# Tuning an antibody Fv against a bacterial NIPSNAP domain-containing protein

The target, a bacterial NIPSNAP domain-containing protein: MIYELRGYVAAPGRSEALHRRFAESTLPLFEKHGLEVVGFWTEREHADRIVYLLRFPDDGTRRQRWAAFQEDPDWTRVRAASEADGAIVAEMSSRTLTRPGYWPHETAREAA

The starting Fv, numbered sequentially along each chain: VH: QITLKESGPTLVKPTQTLTLTCTFSGFTSSLFELRYSWIRQPPGKALEWLASIDDKDENIYNPSLKSRLTVTKDTSKNQVVLTMTNMDPVDTATYYCARKMTPWSFYWGQGTLVTVSS VL: DIQMTQSPSSLSTSVGDRVTITCRASQDIGYDVAWYQQKPGKAPKLLIYDTVMLLSGVASRFSGSGSGTDFTFTISSLQPEDVATYFCQQYYNGITTFGQGTKLEIK

Predicted structure:
Amino acid sequence: MIYELRGYVAAPGRSEALHRRFAESTLPLFEKHGLEVVGFWTEREHADRIVYLLRFPDDGTRRQRWAAFQEDPDWTRVRAASEADGAIVAEMSSRTLTRPGYWPHETAREAA
Amino acid sequence: QITLKESGPTLVKPTQTLTLTCTFSGFTSSLFELRYSWIRQPPGKALEWLASIDDKDENIYNPSLKSRLTVTKDTSKNQVVLTMTNMDPVDTATYYCARKMTPWSFYWGQGTLVTVSS
Amino acid sequence: DIQMTQSPSSLSTSVGDRVTITCRASQDIGYDVAWYQQKPGKAPKLLIYDTVMLLSGVASRFSGSGSGTDFTFTISSLQPEDVATYFCQQYYNGITTFGQGTKLEIK
């Protein structure tokens, strides 16, 4: 299992557009392409800052699924339409994470 | 929005030590990786990565230049400092500082041209 | 160190043409390639990372592909504003190197 933690900062005045694209298009397309969302949040007091966590079996699968998402004509159309007046994401980051052995899977905590 | 500004001398004589300061402002979530890099570009030539420093002050240097380079960071002053010893006319270049959010995501300064000549 | 060999060094084509630029790594670097656009007198602008991932604000006519040692950057239909120098970057194992660049011009 490999995780990917992503952070987005909306462009000035574009926070609503960014959230709408995630809710209506990006998240459904993530599901279509197997980009499993473990959690999805905004920072408290910073509605323009989105943080979300993805989970993948391995890095090869992660890259394949991202590529399929990027090539999806539905994504290309939505991206072009939502960004017709410029970028809606001012800043983004990503880092991949692994679970340390001492931290149990969520199944172990739920069984308790 | 993040901004970065390089400052320091624009003319350096051969054998002198170059010191450049990158002053950064703007802040994103603490979940973002905070890594700063120095990259140079000789006029009309390819970009060359020099050094990087992360939020734990772990430095990585271009192996071909490592003996000449030092990078330090002062988070309280929002500054990253590059020192490059024994400057030579072939080191004439535009020097950029850049902030990495990940290994590949850069926010670049506008760059400063440093000329090395006698 | 990992060398990135980029080709062609320059390219002159017409508006609307498909543009292809390649980078070859001296060893397997997986997918750790980014593509930049640089206009004269400006800092480089990141277009694509992790071989295929477009940044927000980057036009959909730009794309990337490849893996291992061979990587391709494509402009599907060249526009006048795409006149620039393009180059790849590898970031495998924390040490980064850049391709020498491809100067793109319009006939």
């Amino acid at each position: 299992m490999i995780y990917e933690l992503r952070g987005y900062v909306a462009a000035p005045g574009r926070s609503e557009a960014l959230h709408r694209r995630f809710a209506e298009s990006t998240l459904p397309l993530f599901e279509k392409h197997g980009l499993e969302v473990v959690g999805f949040w905004t920072e408290r007091e910073h509605a323009d800052r989105i943080v979300y966590l993805l989970r993948f079996p391995d890095d090869g699968t992660r890259r394949q699924r991202w590529a399929a998402f990027q090539e999806d004509p539905d994504w290309t159309r939505v991206r072009a339409a939502s960004e017709a007046d410029g970028a809606i994401v001012a800043e983004m980051s990503s880092r991949t994470l692994t679970r340390p052995g001492y931290w149990p899977h969520e199944t172990a905590r739920e069984a308790a | 929005q993040i901004t970065l500004k390089e400052s320091g001398p624009t003319l350096v004589k051969p054998t002198q030590t170059l010191t450049l300061t990158c002053t950064f402002s703007g802040f994103t979530s603490s979940l973002f990786e905070l890594r700063y890099s120095w990259i140079r570009q000789p006029p009309g030539k390819a970009l060359e990565w020099l050094a990087s420093i992360d939020d734990k002050d772990e430095n990585i240097y271009n192996p071909s230049l490592k003996s000449r380079l030092t990078v330090t960071k002062d988070t309280s002053k929002n500054q990253v400092v590059l020192t490059m010893t024994n400057m030579d006319p072939v080191d004439t270049a535009t020097y950029y500082c850049a902030r990495k959010m990940t290994p590949w995501s850069f926010y670049w300064g506008q760059g400063t041209l440093v000329t090395v000549s006698s | 160190d990992i060398q990135m060999t980029q080709s062609p060094s320059s390219l002159s084509t017409s508006v609307g043409d498909r543009v292809t630029i390649t980078c070859r790594a001296s060893q397997d670097i997986g997918y750790d390639v980014a593509w930049y656009q640089q206009k004269p007198g400006k800092a480089p602008k990141l277009l694509i990372y992790d071989t295929v991932m477009l940044l927000s604000g980057v036009a959909s006519r730009f794309s990337g592909s490849g893996s291992g040692t061979d990587f391709t950057f494509t402009i599907s239909s060249l526009q006048p504003e795409d006149v620039a120098t393009y180059f790849c970057q590898q970031y495998y194992n924390g040490i980064t190197t850049f391709g020498q660049g491809t100067k793109l011009e319009i006939k």

Every structure and outcome here comes from computational prediction, not from an assay.

## Mutant 1

The light Y31->E/L54->E/S56->M variant's predicted affinity for the target falls sharply. In the starting design, light Y31 rests against target R63 and light L54 against target R79, while light S56 hydrogen-bonds to target E83 and the I88 and V89 backbone. Methionine cannot replace that hydroxyl, but the mutant has no reliable pose to confirm a cause.

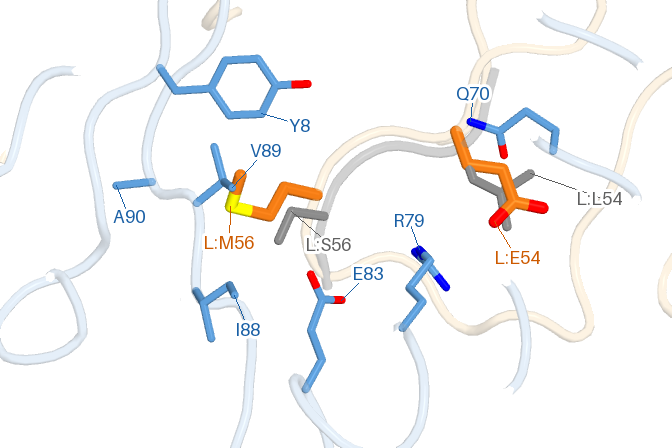
Light S56->M/L54->E overlaid on the starting pose near target R79 and E83, with old side chains gray, new ones orange and target residues blue. Each close-up shows one of several predicted models, with close polar atoms joined by dashes; the text goes by what most predictions agree on, which may be fewer bonds.

## Mutant 2

The thing to know about heavy F27->Q/T102->N/Y107->P with light S56->D is that it greatly weakens the predicted interaction. Proline removes the ring that lies against target E91, and aspartate would bring a negative charge beside target E83. Either could hurt, though the mutant's placement is too uncertain to tell.

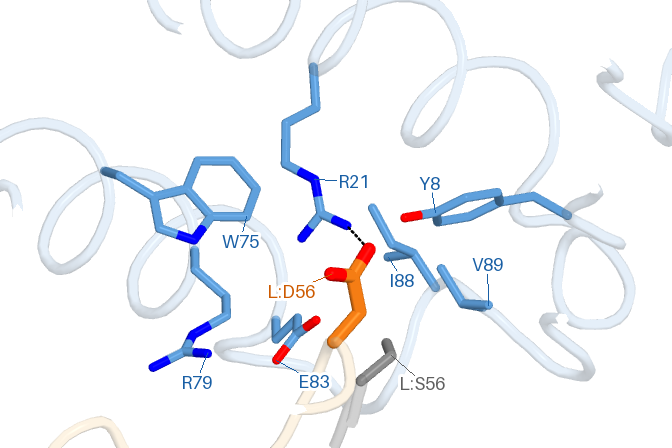
Light S56->D with target R79, E83, I88 and V89.

## Mutant 3

I'd call heavy S29->D/L31->I with light S56->Y a big loser for predicted binding. Tyrosine may be too bulky for serine's niche beside target E83. All three mutants so far replace light S56 and lack a dependable pose, which casts suspicion on that change without isolating it.

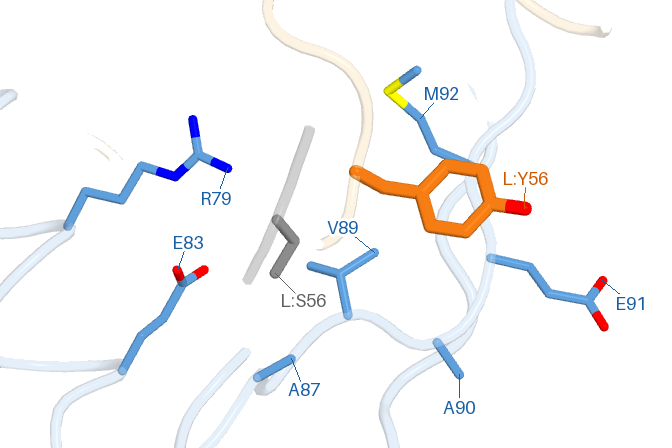
Light S56->Y with target E83, A87 and V89.

## Mutant 4

The heavy S29->D/M101->N/F106->Q variant's predicted affinity increases. In CDR-H3, M101 simply leans on target S93; asparagine keeps that contact and adds a hydrogen bond to the target M92 backbone. An amide plausibly suits the exposed backbone of this strand.

Heavy D29 and Q106 only graze the target. Nearby, heavy R99 gains a salt bridge to target E91, while heavy Y107 loses its bond to target M92. This becomes the working design.

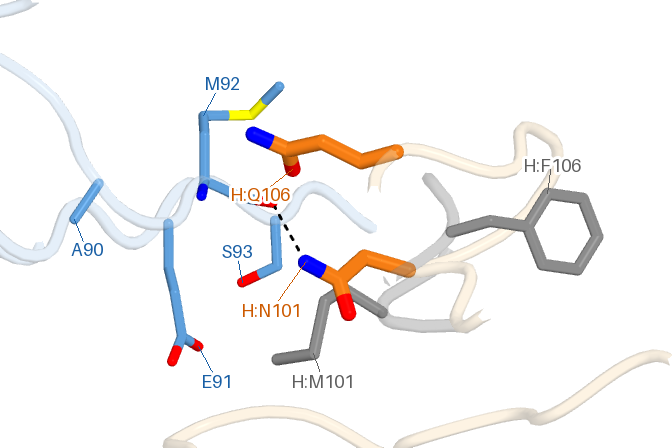
Heavy M101->N/F106->Q with target A90 through S93.

## Mutant 5

The thing to know about heavy R35->G with light Y31->D is that it strengthens the predicted interaction. Light D31 keeps tyrosine's contact with target R63 and adds a salt bridge to target R62, a sensible match for this basic helix, although light D32 and D50 lose their bridges to R63.

Heavy position 35 makes no lasting contact either way, but heavy E33 now pairs with target R95, so the glycine may help indirectly. Both mutations carry forward.

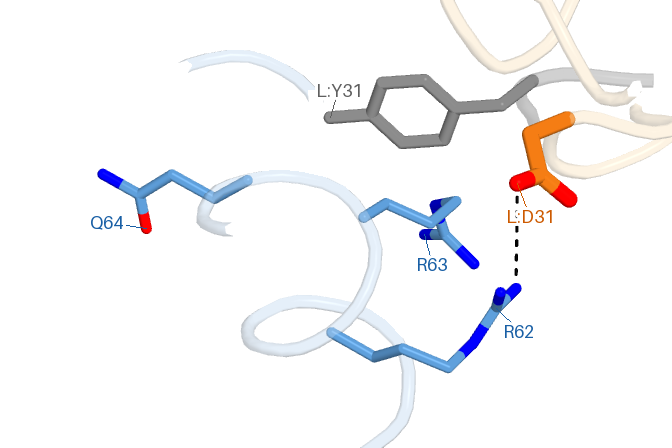
Light Y31->D with target R62, R63 and Q64.

## Mutant 6

I'd call heavy F27->N/L34->T with light D31->Y a loser for predicted binding. Restoring tyrosine gives up the bridge to target R62, and the shorter heavy T34 no longer reaches target S93. A new bridge from heavy D29 to target R49 apparently cannot compensate.

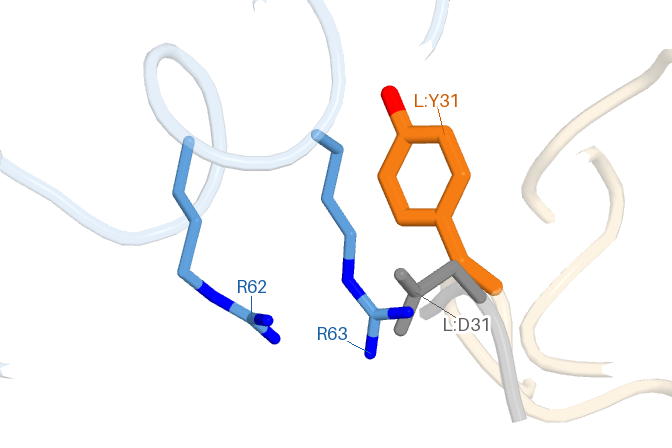
Light D31->Y with target R62 and R63.

## Mutant 7

With heavy F27->Y/T28->V and light D31->Q/L54->F, predicted affinity decreases. Neutral light Q31 loses the bridge to target R62, and heavy V28 keeps target V9 but lets go of R49. Light F54 reaches target Q70 as well as R79, yet light L55 and S60 lose their hydrogen bonds to that arginine, perhaps a poor trade.

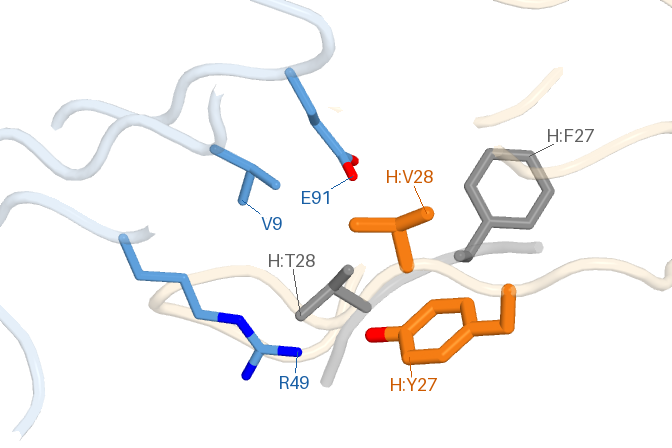
Heavy T28->V/F27->Y with target V9, R49 and E91.

## Mutant 8

The thing to know about heavy L31->Q/N101->Y with light D31->L/L54->A is that it weakens the modelled interaction. Heavy Y101 spreads across target E91 to S93 but drops asparagine's bond to the target M92 backbone. Light L31 cannot form a salt bridge with target R62, and light A54 only brushes target R79. The added bulk seems not to repay these losses.

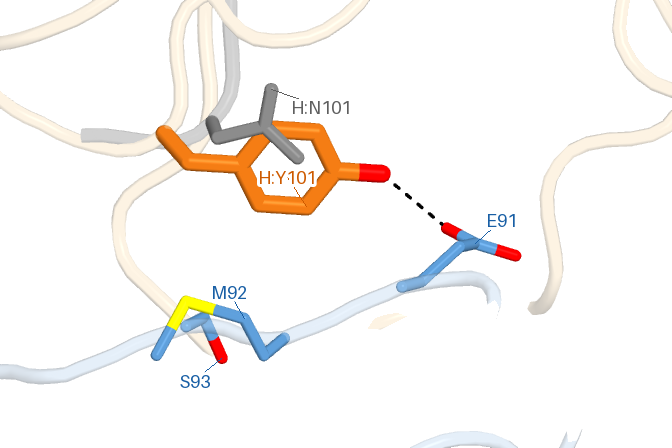
Heavy N101->Y with target E91, M92 and S93.

## Mutant 9

I'd call light D32->N/Y91->H a loser for predicted binding. Neither position holds on to the target before or after, so direct contacts don't explain it. The effect may travel through neighboring loops, since heavy W104 loses its contact with target M92 and heavy Q106 its bond to the target A90 backbone.

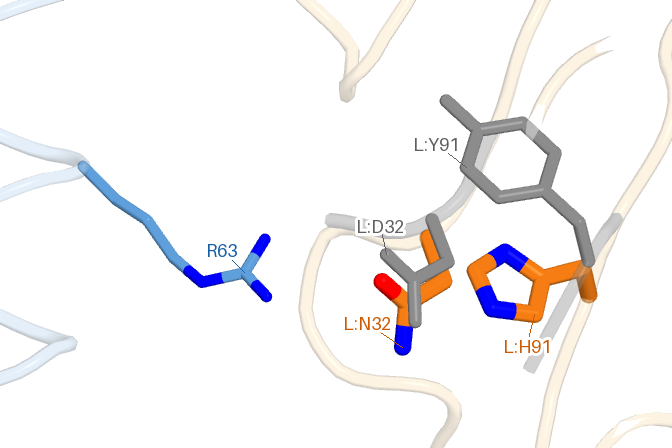
Light D32->N/Y91->H with target R63.

## Mutant 10

The heavy E33->N/D54->N/T102->S/Q106->S variant's computed affinity drops. Three polar links disappear together: heavy E33's salt bridge to target R95, heavy T102's bond to the target S94 backbone, and heavy Q106's bond to the target A90 backbone. A looser hold along this strand is the likely cause, though no single mutation can take the blame.

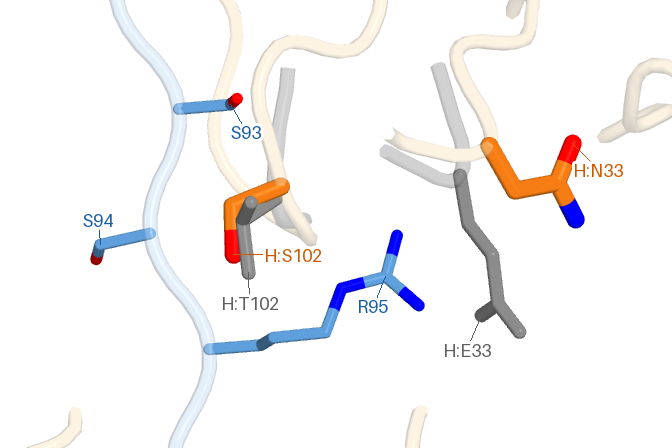
Heavy T102->S/E33->N with target S93, S94 and R95.

## Mutant 11

The thing to know about heavy F32->S/L34->N/N101->K is that it weakens predicted binding. Heavy F32 spans two target strands, touching L5, R6, G7, S93 and R95, whereas serine hardly reaches S93. Heavy N34 also loses touch with target S93. Heavy K101 gains a salt bridge to target E91 but forfeits the bond to target M92, suggesting that a matching charge cannot make up for so much lost fit.

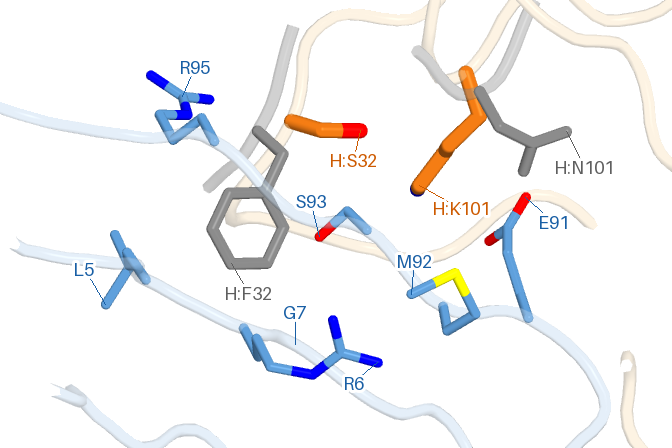
Heavy F32->S/N101->K with target L5 through G7, E91 through S93, and R95.

## Mutant 12

I'd call heavy F32->L/R99->H with light L54->H a major loser for predicted binding. Leucine is hydrophobic, but of the ring's contacts it keeps only target S93, hinting that a broad, flat shape matters. Heavy H99, shorter than arginine and mostly neutral, loses the bridge to target E91. Light H54 adds a hydrogen bond to target Q70 without rescuing the mutant.

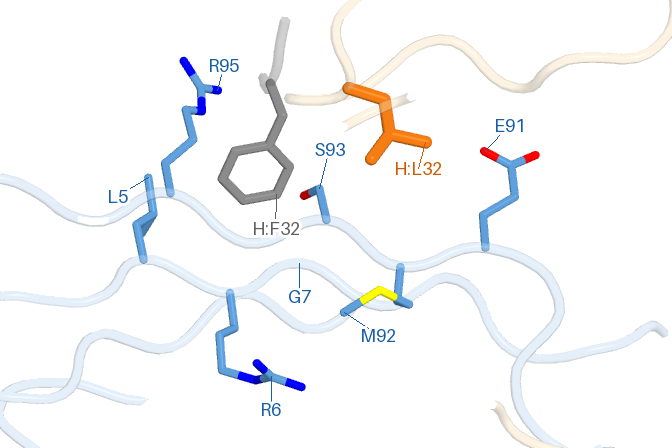
Heavy F32->L with target L5, R6, G7, S93 and R95.

## Mutant 13

With heavy R99->N/W104->Q and light G30->W, predicted affinity falls steeply. CDR-H3 loses both the arginine's bridge to target E91 and the tryptophan's contact with target M92. Light W30 settles against target D59 and R63, where glycine offers almost nothing, but that extra surface appears to be worth less than the hold on the strand.

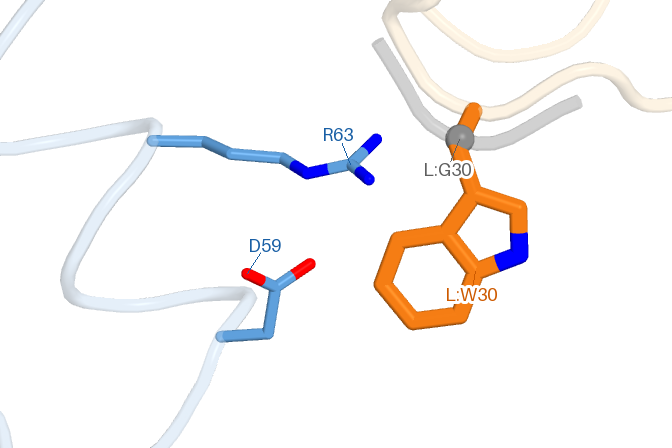
Light G30->W with target D59 and R63.

## Mutant 14

The thing to know about heavy T28->S/T102->S/P103->N with light T51->A is that it strengthens the predicted interaction. Heavy S28 trades threonine's contacts with target V9 and R49 for a bond from its own backbone to target E91. Heavy S30 now meets target R49 and heavy L31 reaches target Y8, as though CDR-H1 has settled closer.

Heavy S102 preserves the bond to the target S94 backbone. Heavy N103 and light A51 make no stable contact, so any contribution is probably indirect. All four join the working design.

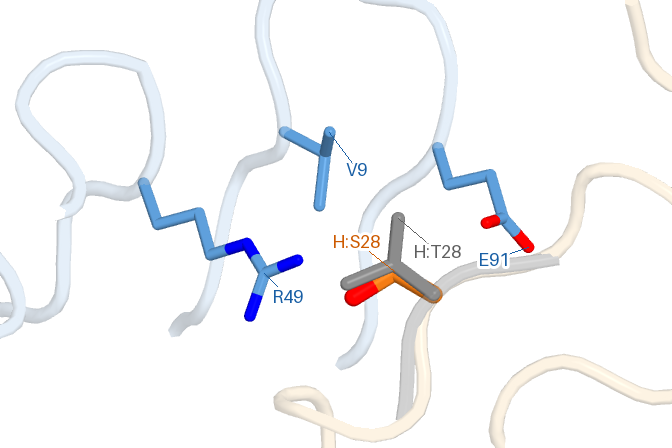
Heavy T28->S with target V9, R49 and E91.

## Mutant 15

I'd call heavy S102->N with light D31->Y a loser for modelled binding. Heavy N102 still bonds to the target S94 backbone, which points toward the tyrosine and its missing bridge to target R62. Light D32 and D50 regain bridges to target R63, but these seem an inadequate substitute.

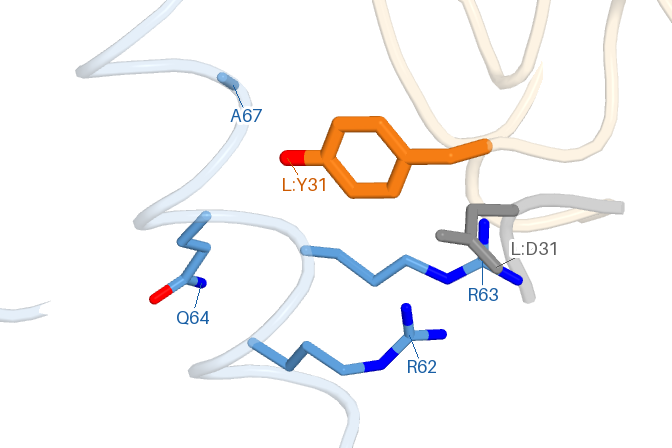
Light D31->Y with target R62, R63, Q64 and A67.

## Mutant 16

With heavy E33->N and light L55->M, predicted affinity is roughly maintained. Heavy N33 stays against target R95 and swaps the salt bridge for a bond to the target S94 backbone, possibly an even exchange. Light position 55 bonds to target R79 through its backbone, which methionine also supplies. Neither mutation is kept.

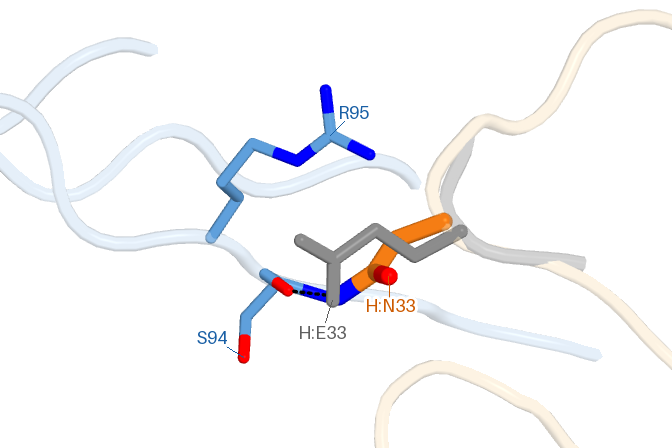
Heavy E33->N with target S94 and R95.

## Mutant 17

The thing to know about heavy F27->E/L31->G/Y107->E with light M53->L is that it severely weakens the predicted interaction. Heavy L31 nestles among target G7, Y8, V9, E91 and M92, and glycine abandons them all. Heavy E107 gives up tyrosine's hold on target A90 and puts a negative charge near target E91, where repulsion is likely. Light L53 keeps target W66 but loses Q70.

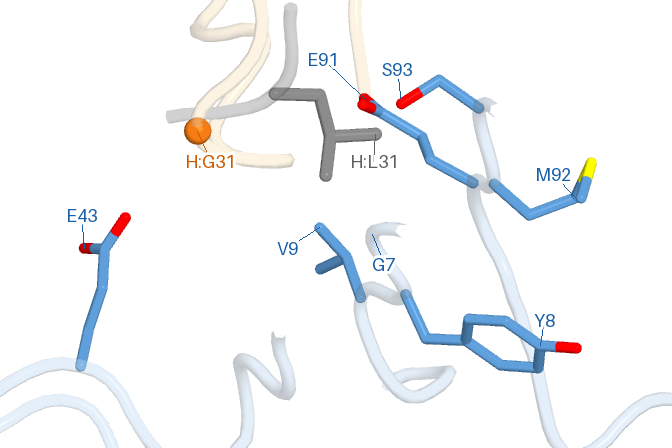
Heavy L31->G with target G7 through V9, E43, E91 and M92.

## What this target wants

The best design is mutant 14, predicted to bind far better than the start. It carries heavy T28->S/S29->D/R35->G/M101->N/T102->S/P103->N/F106->Q and light Y31->D/T51->A.

Its sequence: VH: QITLKESGPTLVKPTQTLTLTCTFSGFSDSLFELGYSWIRQPPGKALEWLASIDDKDENIYNPSLKSRLTVTKDTSKNQVVLTMTNMDPVDTATYYCARKNSNWSQYWGQGTLVTVSS VL: DIQMTQSPSSLSTSVGDRVTITCRASQDIGDDVAWYQQKPGKAPKLLIYDAVMLLSGVASRFSGSGSGTDFTFTISSLQPEDVATYFCQQYYNGITTFGQGTKLEIK

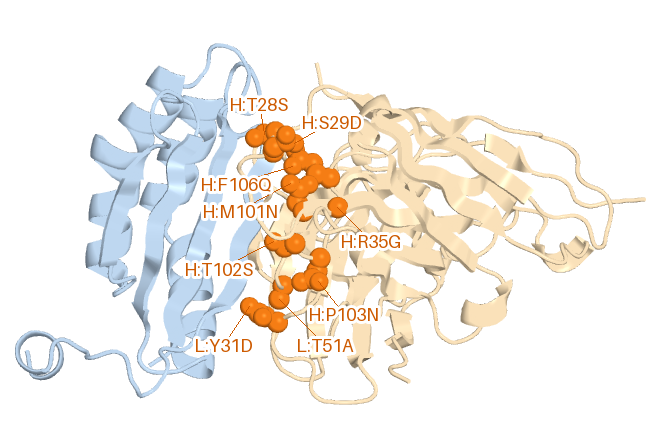
The final complex, with the target pale blue, the binder pale orange and side chains that differ from the start as orange spheres.

Along the target strand from A90 to R95, the predictions favor polar side chains that bond to backbone: heavy N101, S102 and Q106. They also favor heavy R99 opposite target E91, with substantial packing from heavy L31 and the aromatic heavy F32, W104 and Y107. Heavy position 33 appears to accept either glutamate or asparagine.

On the target helices, they favor light D31 beside R62, hydrophobic light V52, M53 and L54 against W66, Q70 and R79, and the small hydroxyl of light S56 beside E83. Every mutant that replaces light D31 or S56 fares worse.

The predictions argue against shrinking the heavy chain's large packing residues, placing acids near target E91 or E83, and trading established polar bonds for bulk. Because the mutations always come in groups, each of these preferences remains an inference.